# Variants of a minibinder against a Vibrionaceae RNA-binding protein

The starting design is a helical minibinder of 85 residues that rests mainly through its third and fourth helices on an RNA-binding protein from Vibrionaceae.

Target sequence: MELKSLHIPVNKIYWLQAASGDKGWEYRLYNERWISLLTNEDGSPKEFKDIQYKLGYPKKGDTSKILTFPWKGFKIIEDLVHPHFDNVPTKVFAIKLERD

Starting design: SLFAQLVRLKSKAAKKRLGRKMISLAVRAIAAVKKAEGVTDNESDSTNSLMNAFFDQVESYLPNDIGLQNFIMENLDAELWSASQ

Modelled complex:
Amino acid sequence: MELKSLHIPVNKIYWLQAASGDKGWEYRLYNERWISLLTNEDGSPKEFKDIQYKLGYPKKGDTSKILTFPWKGFKIIEDLVHPHFDNVPTKVFAIKLERD
Amino acid sequence: SLFAQLVRLKSKAAKKRLGRKMISLAVRAIAAVKKAEGVTDNESDSTNSLMNAFFDQVESYLPNDIGLQNFIMENLDAELWSASQ
């Protein structure tokens, strides 16, 4: 198995929303870190085994704080208006949180 | 405490500025623990314990400000990533 999981640490409220099915997208800043995490050197999208959606920073092996989502790719939103970013239009990666 | 000061500030810009200072202090504390334990991994149990303690305080002081909570979490992760480059 060559594919790695994408690890996304989040706060309790977002984690619970994802657990209940109320959160369908995860938004992350279009910044150097997330470009490095999500794209190859040539700019093409990386592939992942799955998403490990983590309540904070769980200890190794503590799966009770991890939700697993299939990797369905991402899209880029140029001007997301969302309370997470104080409703300031923000360029983001939008990662799909879709349950199987 | 810096958390109490953060809560008292009236503007989001001022809160974010103090939040960045708090993140910088957290990054230094994490680096000190990594050095003392001889670990280089940002996802070690010791590092995760410090990060969870920090974010328990953030959530306790800012229970209704989800945006600021996530600003602090995302910027801590980014600072730790930058320091490892």

Target Y57, in a loop, is surrounded by binder N48, M51, N52 and F55 from helix 3 and M73 and D77 from helix 4. Along helix 4, binder I66 meets target I13 and Y14, binder N70 hydrogen-bonds to target N11, and binder W81 lies against target E32 and R33. From helix 2, binder K12 forms a salt bridge with target D86.

All structures and outcomes here are computed predictions, plausible but untested by experiment. Each candidate derives from the incumbent, the best design so far, and residues belong to the binder unless marked as the target's.

## D45G/M51R

D45G/M51R ranks about level with the starting design, which remains the incumbent. In helix 3, glycine gives up the contacts of D45 with target K59 and the target K60 backbone, while R51 rests on target Y57 as methionine did. N48 also loses its hydrogen bond to the target P58 backbone. The contacts do not explain why these losses cost so little.

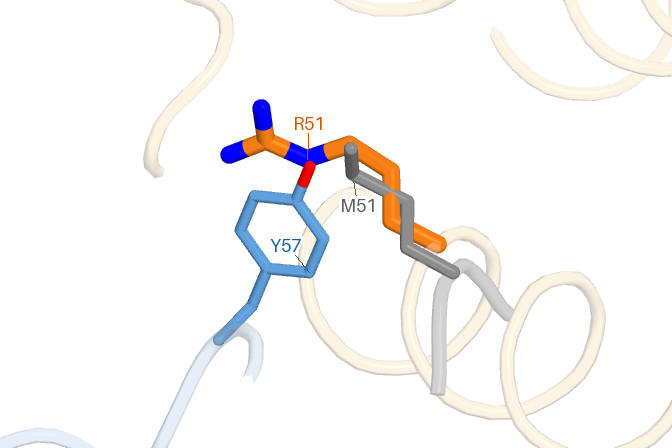
M51R beside target Y57, with the old side chain in gray, the new one in orange and the target in blue. Only one of the repeated predictions is pictured each time, with dashes for its possible hydrogen bonds; a bond that most other predictions lack is treated as absent in the text.

## K12R/N48K

K12R/N48K ranks far better and becomes the incumbent. R12 keeps the salt bridge to target D86, and K48, like asparagine, lies against target Y57 and hydrogen-bonds to the target P58 backbone. S49 gains a hydrogen bond to target K59 as D45 loses its bond to target K60. The new side chains may reach the same partners with better geometry, but neither can be credited alone.

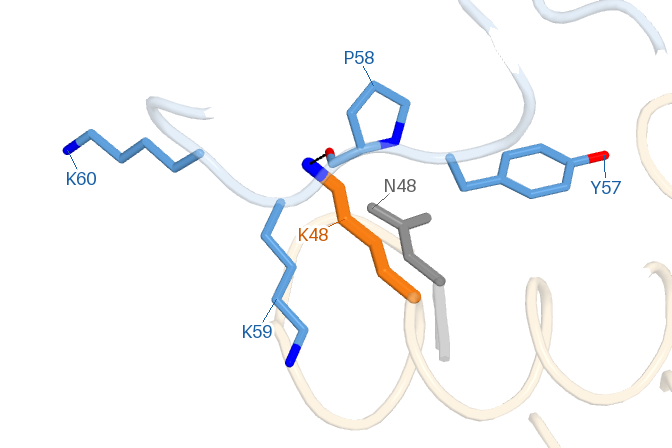
N48K with target Y57, P58, K59 and K60.

## S49A/M73S

S49A/M73S is predicted to weaken binding and is set aside. Alanine lacks the hydroxyl that bonded to target K59, and the short serine in helix 4 loses methionine's contacts with target V10 and Y57. D77 also shifts its packing from target Y57 to target R33. Poorer burial of the tyrosine plausibly contributes.

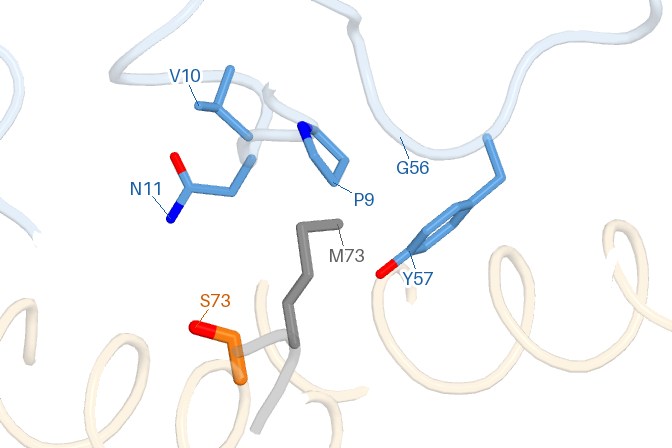
M73S near target V10, N11 and Y57.

## R12K/W81R

With R12K/W81R, the design ranks far worse and cannot be placed reliably on the target. Lysine at position 12 could pair with target D86 in the starting design, whereas R81 would replace an aromatic surface with a positive charge beside target R33. Repulsion there is plausible, although the return to lysine may also matter.

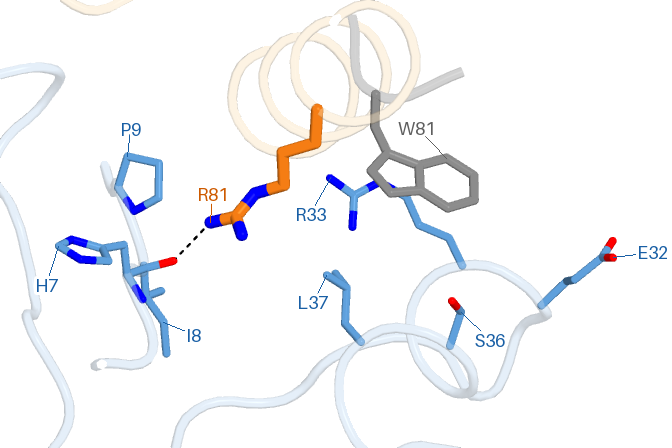
W81R near target E32, R33 and S36.

## K34R/D77P

K34R/D77P is computed to be highly unfavorable, and no dependable binding arrangement emerges. K34, in helix 2, has no lasting target contact in the incumbent, while D77 both touches and hydrogen-bonds to target Y57. Proline cannot supply that side-chain bond and probably distorts helix 4.

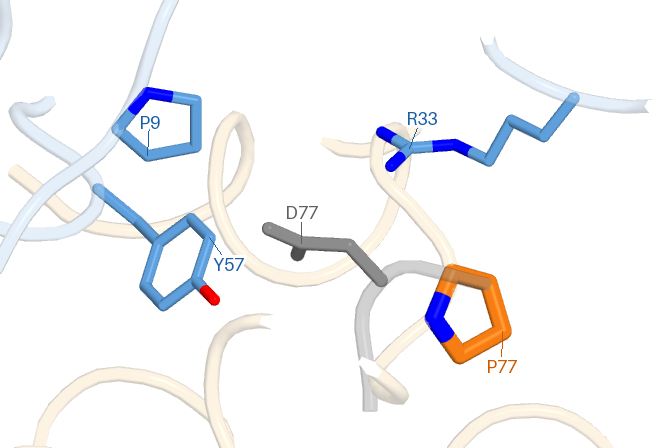
D77P, superimposed on the incumbent's pose, with target P9, R33 and Y57.

## R12P/K48I

The model predicts that R12P/K48I greatly destabilizes the complex. Proline removes the salt bridge to target D86 and may disturb helix 2. I48 sits against target Y57 and K59, but its hydrocarbon side chain cannot bond to the target P58 backbone. D45 and S49 both release target K59, and a new salt bridge from E43 to target K60 evidently does not compensate.

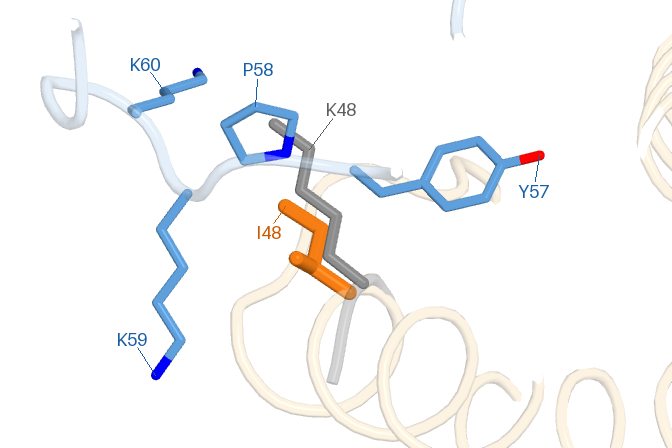
K48I alongside target Y57, P58, K59 and K60.

## F55Q/L76M

F55Q/L76M is predicted to strengthen binding, and both replacements join K12R/N48K in the incumbent. Neither F55 nor L76 holds a steady target contact in the preceding incumbent. Q55 now hydrogen-bonds to the backbone of target V10, in a strand, and the flexible M76 reaches target Y57 from helix 4. W81 additionally touches target S36. Together these gains appear to outweigh lost hydrogen bonds from S49 and E59 and the lost contact between M73 and target V10.

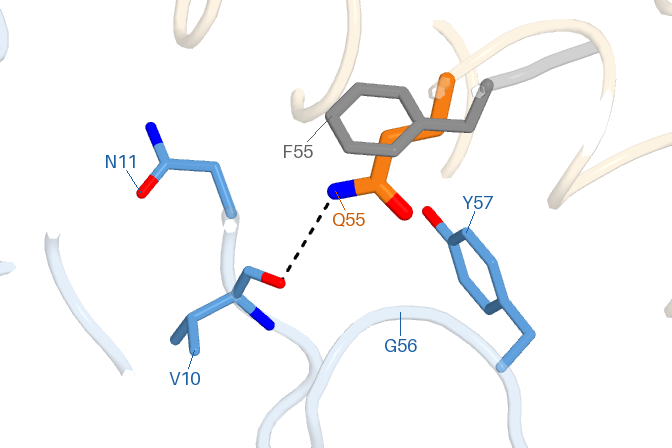
F55Q with target V10, N11, G56 and Y57.

## S49W/W81Q

S49W/W81Q ranks far below the new incumbent, and its position on the target is uncertain. Glutamine removes the broad ring that covered target E32, R33 and S36, while tryptophan adds bulk where S49 no longer makes a persistent contact. Either could be responsible.

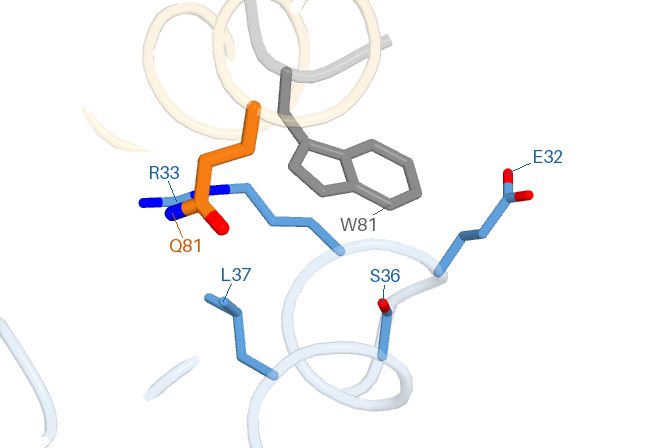
W81Q, superimposed on the incumbent's pose, with target E32, R33, S36 and L37.

## G19A/D77E

G19A/D77E is computed to be roughly neutral and is not carried forward. Position 19 in helix 2 makes no steady target contact with either residue. The longer E77 preserves the hydrogen bond and packing with target Y57 and forms a salt bridge with target R33. M76 loses contact with the tyrosine, perhaps offsetting that gain.

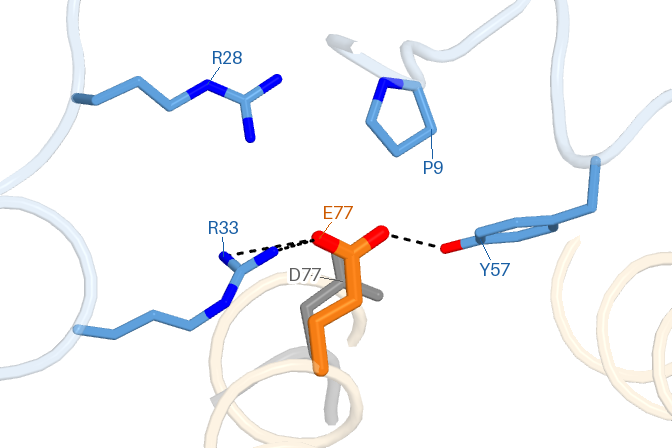
D77E among target P9, R28, R33 and Y57.

## R12Y/W81D

Much weaker binding is predicted for R12Y/W81D. Y12 touches target D86 without pairing with its charge, and the incumbent's salt bridge from K16 to that aspartate also disappears. D81 forms a salt bridge with target R33 but gives up tryptophan's wider coverage of the target helix. The new charge pair seems insufficient to cover the combined losses.

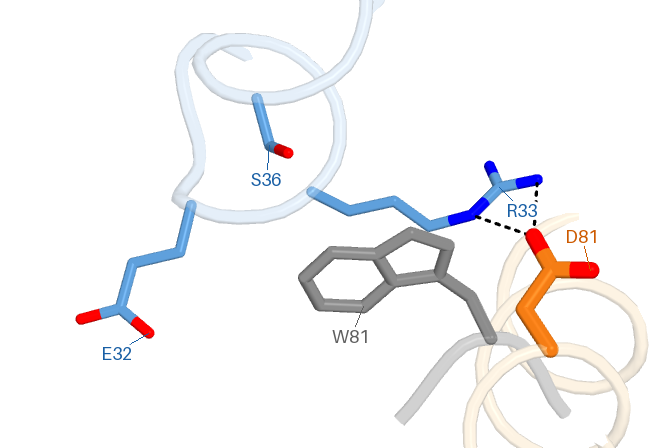
W81D with target E32, R33 and S36.

## D65E/Q69F

D65E/Q69F ranks far worse. The loop replacement D65E removes a close approach of like charges at target D86, which should help, but F69 only leans on target N11 where glutamine made a hydrogen bond. Contacts of K16 with target D86, E59 with target N11 and E74 with target H84 also vanish, suggesting wider disruption of this polar region.

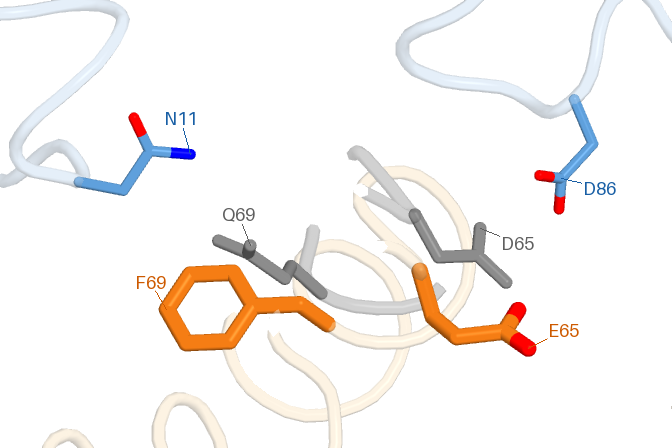
Q69F and D65E with target N11 and D86.

## D45W/S49Y

A large destabilization is computed for D45W/S49Y. The contact between D45 and target K59 is lost, and neither new aromatic residue settles on the target. That loss alone explains little, since the candidate carrying D45G tolerates it. Two bulky rings one helical turn apart may be hard to accommodate.

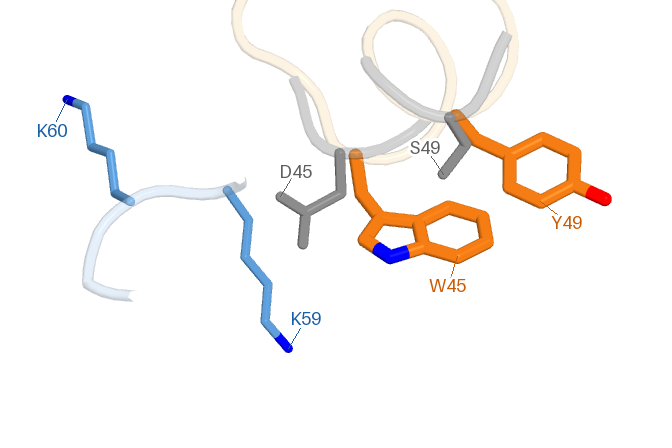
D45W and S49Y near target K59 and K60.

## D45Y/N70Y

D45Y/N70Y leaves the ranking essentially unchanged, so the incumbent stays. Y45 retains contact with target K59. Y70 trades asparagine's hydrogen bonds to target N11 and H84 for one to the target Y27 backbone, and its ring lies against target R28, H84 and F85. Elsewhere, S49 and E59 regain hydrogen bonds while E74 loses one, and the exchanges appear to balance.

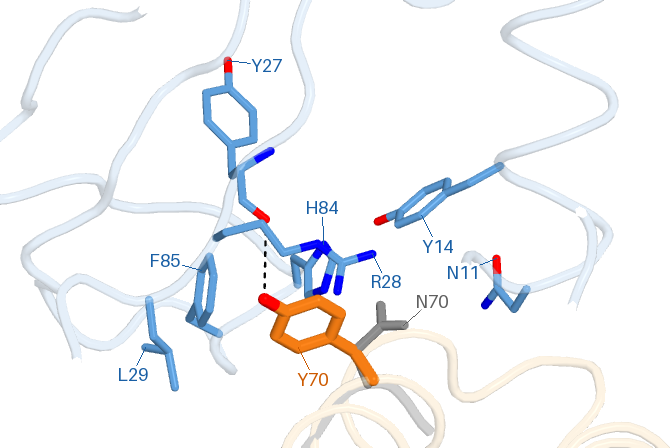
N70Y among target N11, Y27, R28, H84 and F85.

## R12L/D77W

R12L/D77W is predicted to weaken binding sharply, with no trustworthy placement of the binder. Leucine cannot form arginine's salt bridge with target D86. Tryptophan removes the carboxylate that bonded to target Y57 and may crowd the space beside target R33.

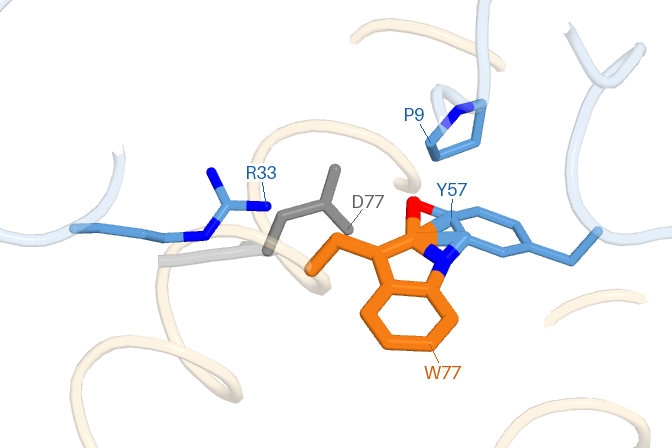
D77W near target P9, R33 and Y57.

## R12H/W81N

The candidate R12H/W81N ranks far worse. Histidine, shorter than arginine and mostly neutral, offers target D86 a hydrogen bond in place of a salt bridge. N81 only grazes target R33, leaving the surface under tryptophan largely uncovered. M73 also loses contact with target Y57, and gains such as a salt bridge from D77 to target R33 apparently fall short.

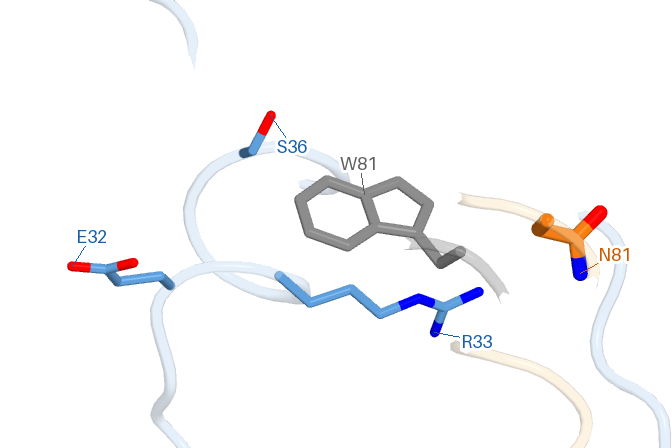
W81N with target E32, R33 and S36.

## R12A/E74K

R12A/E74K is computed to be strongly unfavorable and yields no well-defined complex. Alanine cannot pair with target D86. Lysine reverses the charge of E74, which hydrogen-bonds to target H84 in the incumbent, and might be repelled by nearby target R28. The two effects cannot be separated.

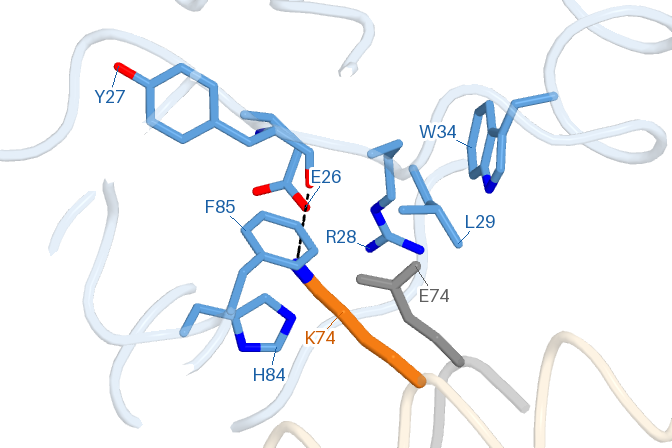
E74K near target R28, H84 and F85.

## The design carrying K12R/N48K/F55Q/L76M

The best design overall carries K12R/N48K/F55Q/L76M. It ranks far better than the starting design, and its interface is predicted with confidence.

Final sequence: SLFAQLVRLKSRAAKKRLGRKMISLAVRAIAAVKKAEGVTDNESDSTKSLMNAFQDQVESYLPNDIGLQNFIMENMDAELWSASQ

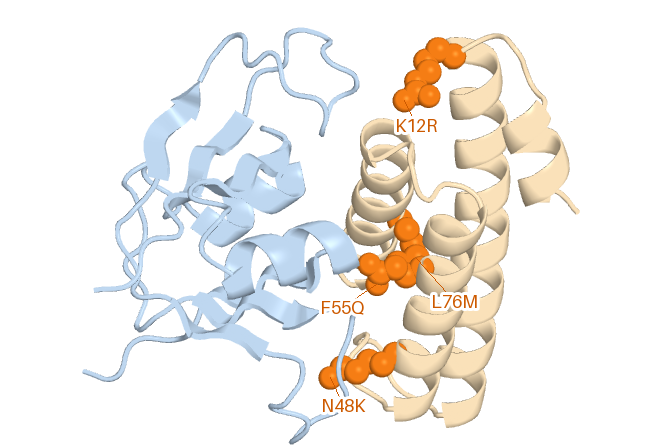
The whole final complex, with the target in pale blue, the binder in pale orange and side chains that differ from the start as orange spheres.

The predictions favor a binder that encloses target Y57 with flexible hydrophobic side chains (M51, M73 and M76) and offers it a carboxylate from position 77, either aspartate or glutamate. Around this center, they favor side chains that hydrogen-bond to the target backbone (K48, N52 and Q55) and polar partners for target N11 and H84 (Q69, N70 and E74). Arginine at position 12, supported by K16, suits target D86, and tryptophan at 81 covers the target helix at E32, R33 and S36.

Positions 45, 51 and 70 appear to tolerate some variation. The predictions disfavor proline in the contacting helices, uncharged residues at 12, polar or charged substitutes for W81, paired bulky rings at 45 and 49, and nonpolar replacements that forfeit the hydrogen bonds at 48 or 69. Because every candidate changes two residues, these preferences at single positions remain inferences.